The target is an HTH marR-type domain-containing protein from Aestuariivirga.

Target sequence: MKYTRLRQAIAEAERKHGLHELDHVMRELLHDIAQACMNNERLRVTHLAKESTHGTFPTLNARLKKLVEGGWIERKDDEQDKRSVILEVTPKTIDAFTMISTALETQ

Starting binder sequence: MSYEDLSDEELFERARNIRGFWEAAAIGRVYAERLRRASPERRRELLEELRRAGEEALANNPEHLEFLVRFGERAAEYRAARRR

This is the structural model for those sequences.
């Protein structure tokens, strides 16, 4: 895998799907959420807060709010535990990452 | 804070401490813009730093890279599973 090809794929997703709206820190967070969703994991905000890679809890919450406001993720109540909030990616996120995936597969 | 505001020296120092490929992509975007305006000597230096930073970022995040490469397939599987 070549870094140049990855950079080109990202640039296309920025132009076509609005990924440029997110700085790299926000993209790292979105990526982890997307990965959990695609692996059929129920990703809880409290679980992310235990991971120091995304900052303190207030910082994490601010970033999640921006992702929700941008239409990249949704927060959903856990039907089995009303104290928990589950994070899911939206079609916008799926489309952006799918464009990157498709571009990286081109030979 | 924007990487576009960093001096070349500051940018090189940041490139030495890249923790993931999204940060590498952000720094690489700044390098690409500077390459467009650089003298031949400066272009060579920037290209070598960009290559090194990109290789390190890919080595540090192999799971994220593999996920991106295969995202379309996984997304299709995810959607199919939810339709049942």
């Amino acid at each position: 895998m070549k870094y140049t090809r990855l950079r080109q794929a990202i640039a296309e997703a920025e132009r076509k799907h609005g990924l440029h709206e997110l700085d790299h820190v926000m993209r790292e967070l979105l990526h982890d959420i997307a990965q959990a969703c695609m692996n059929n994991e129920r990703l809880r905000v409290t679980h992310l807060a235990k991971e120091s890679t995304h900052g303190t809890f207030p910082t994490l919450n601010a970033r999640l709010k921006k992702l929700v406001e941008g239409g990249w993720i949704e927060r959903k109540d856990d039907e089995q535990d009303k104290r928990s909030v589950i994070l899911e990616v939206t079609p916008k996120t799926i489309d952006a990452f799918t464009m990157i995936s498709t571009a990286l597969e081109t030979q | 804070m924007s990487y576009e505001d960093l001096s070349d020296e500051e940018l090189f120092e940041r490139a030495r401490n890249i923790r993931g490929f999204w940060e590498a992509a952000a720094i690489g975007r700044v390098y690409a813009e500077r390459l467009r305006r650089a003298s031949p000597e400066r272009r060579r230096e920037l290209l070598e730093e960009l290559r090194r930073a990109g290789e390190e970022a890919l080595a540090n995040n192999p799971e994220h890279l593999e996920f991106l490469v295969r995202f379309g397939e996984r997304a299709a599987e995810y959607r199919a599973a939810r339709r049942r």

All structures and binding effects here are inferred by computation rather than measured.

## Design 1

Does L58D/H64Y/L65F make a better or a worse binder?

Prediction: A far worse one. In the starting binder, L58 in helix 3 rests against target Y3, while H64 and L65 in helix 4 meet target H31 and M1. The variant has no reliable placement on the target. A charge beside Y3 or larger rings in helix 4 could be responsible. The starting binder remains the working design.

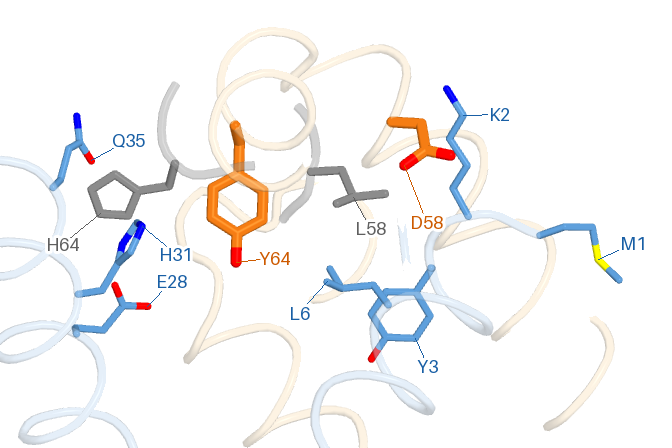
H64Y and L58D near target Y3 and H31, with old side chains gray, new ones orange and target residues blue. Throughout, dashed lines are the polar contacts of just the one model drawn; the text goes by what most predictions agree on, which may be fewer bonds.

## Design 2

How would you characterise the effect of G54P/L58M/F71P?

Prediction: Very unfavourable, so the edits are dropped. Binder G54 and L58 lie by target Y3. F71 nestles among target M38, I94, F97 and T98, its backbone hydrogen-bonding to S101. No convincing complex emerges, plausibly because proline disrupts helices 3 and 4 and removes the ring from a largely hydrophobic patch.

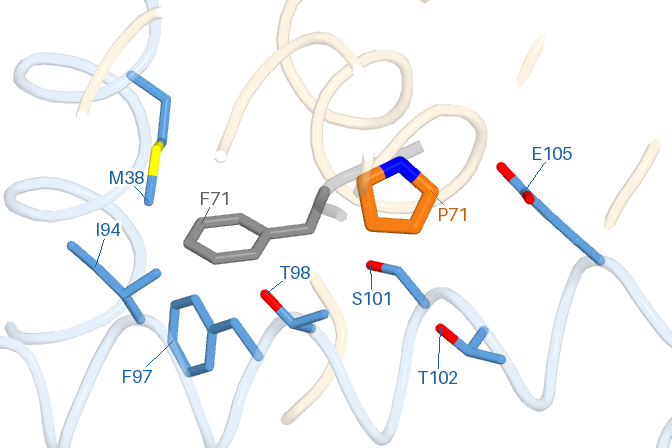
F71P beside target M38, I94, F97 and T98.

## Design 3

What consequence does E23Q/A24V/R79V have for binding?

Prediction: Binding becomes much weaker, and nothing is kept. In binder helix 2, E23 touches target H24 and the A24 backbone hydrogen-bonds to target Y3. R79 in helix 4 forms a salt bridge with target D95, which valine cannot make. That loss may matter, but the variant's position is too uncertain to single out a cause.

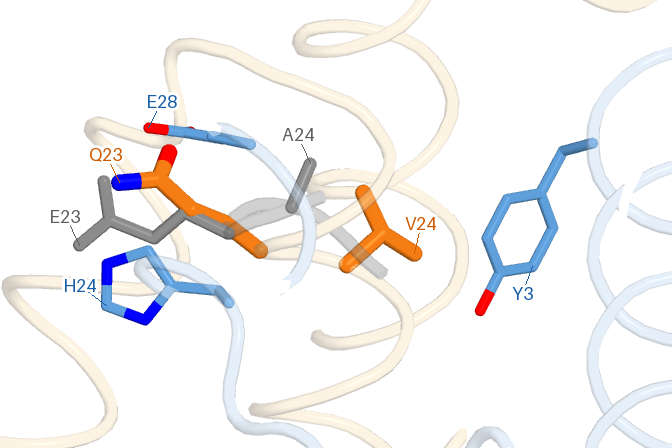
E23Q and A24V near target Y3, H24 and E28.

## Design 4

Does L50I/E63N/F71L hold the target more firmly than the working design?

Prediction: No, far less firmly. Binder L50 in helix 3 contacts target Y3, and E63 in helix 4 only grazes target Q35. Leucine at 71 stays hydrophobic but may fill the patch around target M38 and F97 less well than a flat ring. With no dependable pose this remains a guess, and the working design stands.

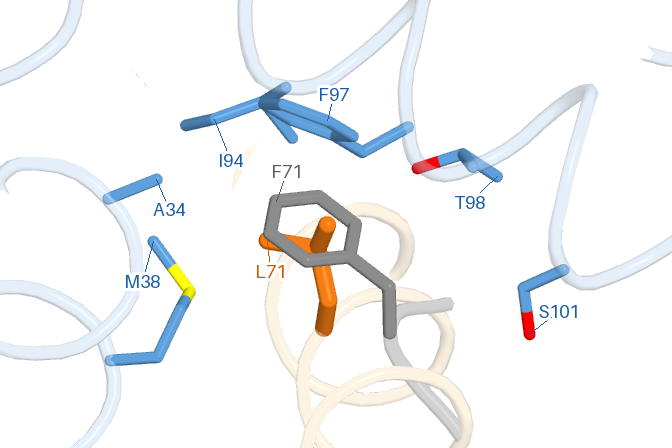
F71L among target A34, M38, I94 and F97.

## Design 5

Does the G28Y/E63A variant retain less affinity?

Prediction: No, about the same. Binder G28 in helix 2 hardly reaches the target, whereas tyrosine lies against target R7 and hydrogen-bonds to it. Nearby A24 and A25 gain contacts with target Y3, and A63 gives up the faint touch on target Q35. The added contacts bring no clear benefit, and neither edit is kept.

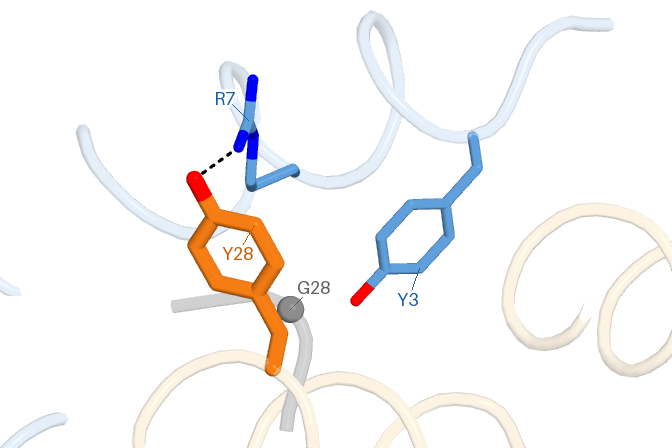
G28Y beside target Y3 and R7.

## Design 6

What does E55D/L58A do to target engagement?

Prediction: Engagement probably strengthens. Both edits are in binder helix 3. Position 55 has no lasting target contact before or after, and alanine at 58 loses the contact with target Y3. The F21 backbone gains a hydrogen bond to target E28, hinting at a small shift, but the contacts do not really explain the gain. This becomes the working design.

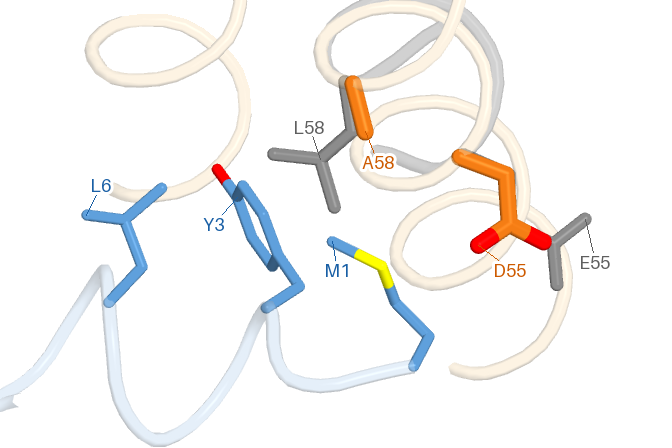
L58A and E55D near target M1, Y3 and L6.

## Design 7

Is the binder better or worse with W22G/G28D/R70N?

Prediction: Far worse, and the edits are discarded. Binder W22 in helix 2 touches target I10, L19, H24, R27, E28 and H31, and its hydrogen bonds reach the last two. G28 and helix 4's R70 only brush the target. Removing the broad indole ring is the likeliest reason that no credible pose survives.

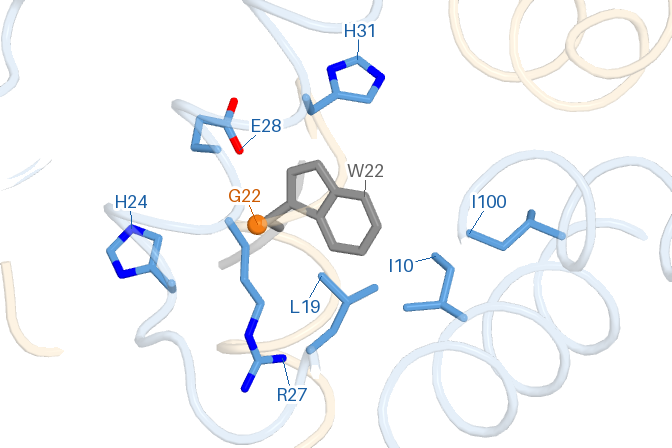
W22G amid target I10, L19, R27, E28 and H31.

## Design 8

How does H64R/F67E affect binding?

Prediction: Binding suffers greatly. In binder helix 4, H64 leans on target H31, and F67 covers target H31, A34, Q35, M38 and F97. The variant cannot be placed reliably. Trading that nonpolar cover for charge may be more than this version of the binder can absorb, so the working design is unchanged.

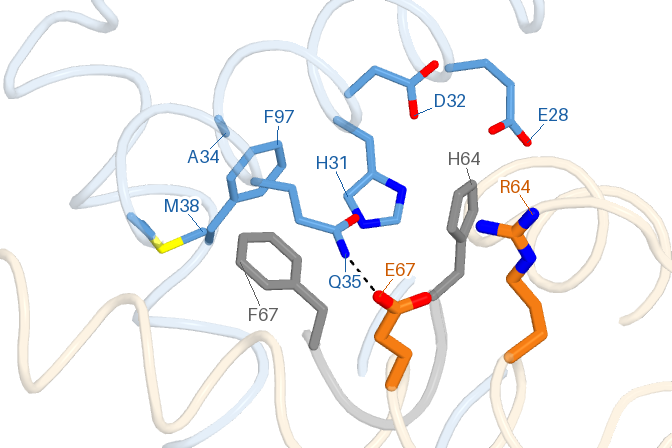
F67E and H64R near target H31, Q35 and M38.

## Design 9

What follows for binding from G28D/A58L/R70N?

Prediction: Binding becomes stronger, and all three edits are carried forward. Binder D28 forms a salt bridge with target R7, which glycine could not. Restored L58 meets target M1, K2 and Y3, while N70 loses a marginal contact with target S101. The F21 and W22 backbone bonds to target E28 disappear.

The charge pair and renewed packing may both help, although design 6 improved while losing L58. Since G28D/R70N also appeared in design 7, suspicion there falls further on W22G.

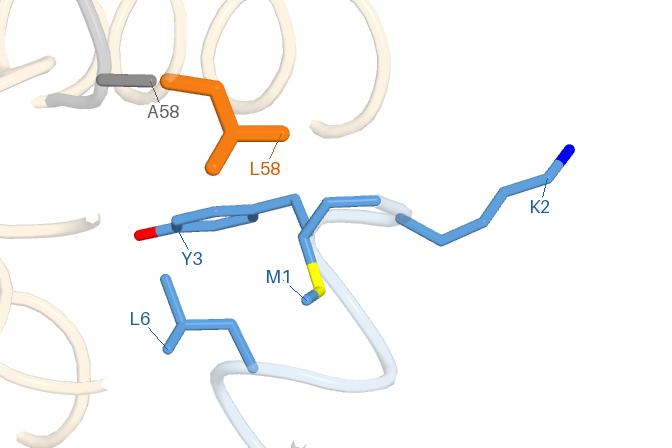
A58L beside target M1, K2, Y3 and L6.

## Design 10

Is the target bound more firmly after E23D/L68E/A75D?

Prediction: No, much less firmly, and the edits are set aside. Binder E23 touches target H24, close to the like-charged E28. In helix 4, L68 sits against target F97 and I100, and A75 skims target M38, I94 and T98. No trustworthy pose results, probably because two new carboxylates face mostly nonpolar surface.

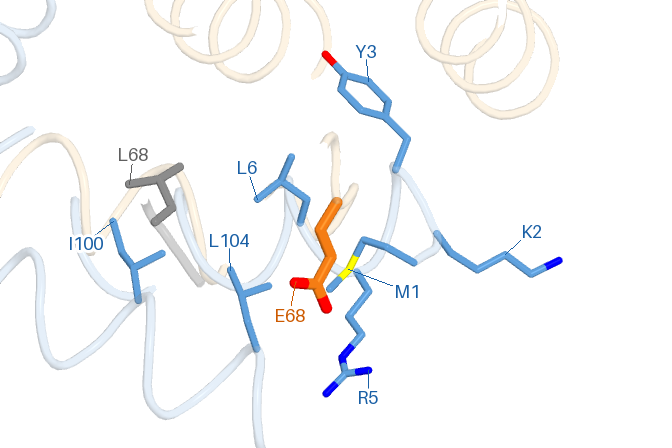
L68E, laid onto the earlier design's pose, near target L6, I100 and L104.

## Design 11

Does F21M/V69S leave the binder with less affinity?

Prediction: Yes, less. Binder F21 in helix 2 reaches target Y3, L6 and I10, but methionine keeps only L6. In helix 4, V69 touches target L104, whereas serine shows just a backbone hydrogen bond to S101. Hydrogen bonds from H64 and R74 to target H31 and N39 also go. Reduced hydrophobic contact plausibly outweighs scattered gains elsewhere, and neither edit is kept.

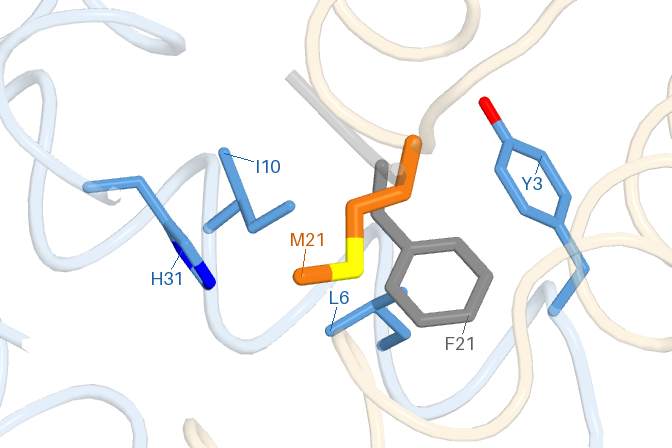
F21M near target Y3, L6 and I10.

## Design 12

What is the consequence of F67L/A75L/R79S for engagement?

Prediction: Probably far weaker engagement, so the working design stays. These helix 4 edits shrink the side chain covering target H31, Q35 and M38, add bulk at 75 beside target I94 and T98, and remove the salt bridge to target D95. Without a settled pose, crowding and lost contacts cannot be told apart.

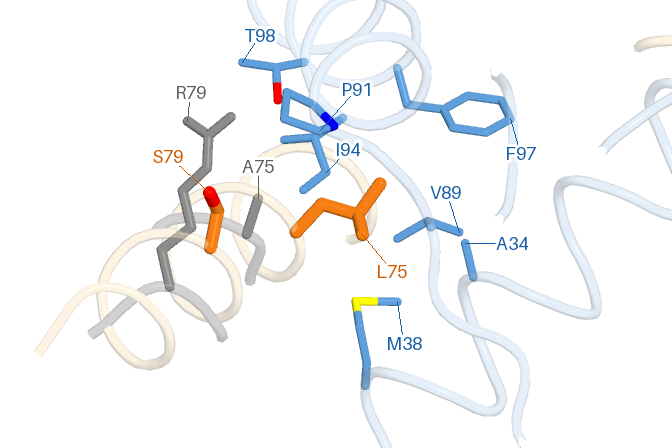
A75L and R79S near target M38, P91, I94 and T98.

## Design 13

Does E23M/F71M/Y78W yield a better binder or a worse one?

Prediction: A far worse one, which is not retained. Binder M23 still touches target H24, and W78 in helix 4 keeps tyrosine's partners, target C37, M38 and I94. M71 retains target M38, I94 and F97 but loses T98. Elsewhere, L68 leaves target F97 and H64 loses its hydrogen bond to target H31. Helix 4 may fit less snugly, though these modest changes hardly account for so large a drop.

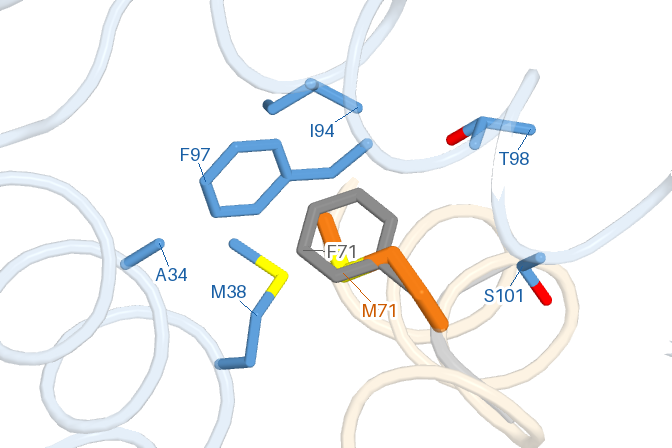
F71M among target M38, I94, F97 and T98.

## Design 14

How would you characterise H64R/F67E on the present working design?

Prediction: Favourable, and the pair is adopted. Binder R64 keeps histidine's contact and hydrogen bond with target H31, and adds salt bridges to target E28 and D32 plus a hydrogen bond to the E28 backbone. E67 gives up most of phenylalanine's contacts but hydrogen-bonds to target H31 and still touches Q35. The long, positive arginine appears well suited to this acidic stretch.

The same pair fared badly in design 8, before G28D/A58L/R70N. Perhaps a firmer grip around target Y3 and R7 now makes the loss of F67 affordable.

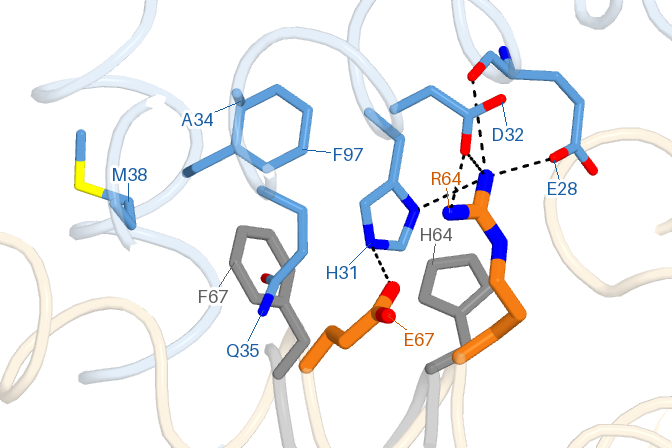
F67E and H64R near target E28, H31, D32 and Q35.

## Design 15

What consequence does L68A/F71V have?

Prediction: Binding becomes much weaker, and both edits are dropped. Binder L68 contacts target H31 and F97, and F71 spans target A34, M38, I94 and F97. Shortening both probably leaves a gap over F97, consistent with the lack of any well-defined complex.

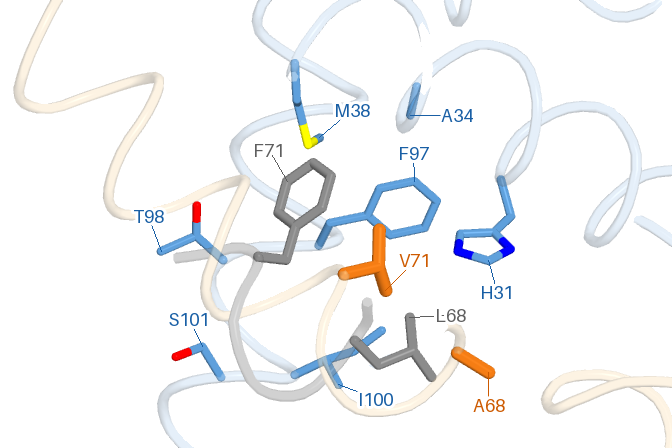
F71V and L68A near target H31, M38 and F97.

## Design 16

Does A24L/A81R bind the target more firmly?

Prediction: No, about as firmly. Binder L24 still touches target Y3 but lacks alanine's backbone hydrogen bond to it. At 81 in helix 4, where alanine had no stable contact, arginine reaches target N40 and hydrogen-bonds to the backbone of target M38. Gains and losses may cancel, and the working design stays.

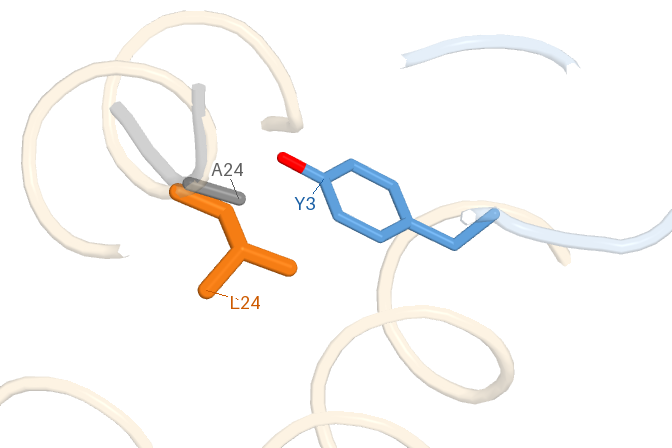
A24L beside target Y3.

## Design 17

Does the E23T/F71W variant retain less affinity?

Prediction: Yes, far less, so it is not kept. Binder T23 almost loses touch with target H24. W71 extends to target T98 and S101 and hydrogen-bonds to T98 and the I94 backbone, while V69 loses its backbone bond to target S101. The larger ring may displace helix 4, or the loss at 23 may matter. Extra contacts alone do not ensure a better fit.

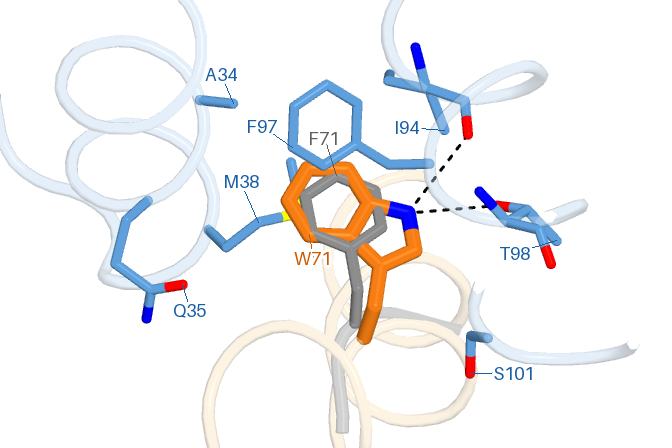
F71W among target M38, I94, F97, T98 and S101.

## What the predictions favour

The best overall is design 14, which carries G28D/E55D/H64R/F67E/R70N. It has a confidently modelled interface and is predicted to bind far better than the starting binder.

Final binder sequence: MSYEDLSDEELFERARNIRGFWEAAAIDRVYAERLRRASPERRRELLEELRRAGDEALANNPERLEELVNFGERAAEYRAARRR

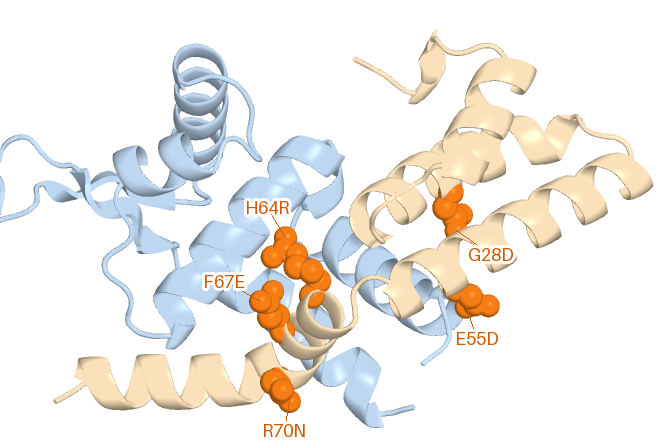
The final complex, with the target pale blue, the binder pale orange and side chains that differ from the start as orange spheres.

The predictions favour large hydrophobic side chains on binder helices 2 and 4: W22 against target I10, L19 and F97, F21 against L6, and L68, F71 and Y78 along the surface formed by target M38, I94 and F97. L58 covers the target's N-terminus, though alanine there is also tolerated.

Around these, they favour complementary charges: binder D28 for target R7, R64 for E28 and D32, R79 for D95, and R82 for E88. E67 suits target H31 alongside R64, but only in the background containing D28, L58 and N70.

They disfavour helix prolines, acids facing the hydrophobic patch, and smaller side chains at binder positions 21, 22 and 68. Every design replacing E23, F71 or R79 is predicted to be far worse, so these are best preserved. Because edits always come in groups, each residue's individual contribution remains an inference.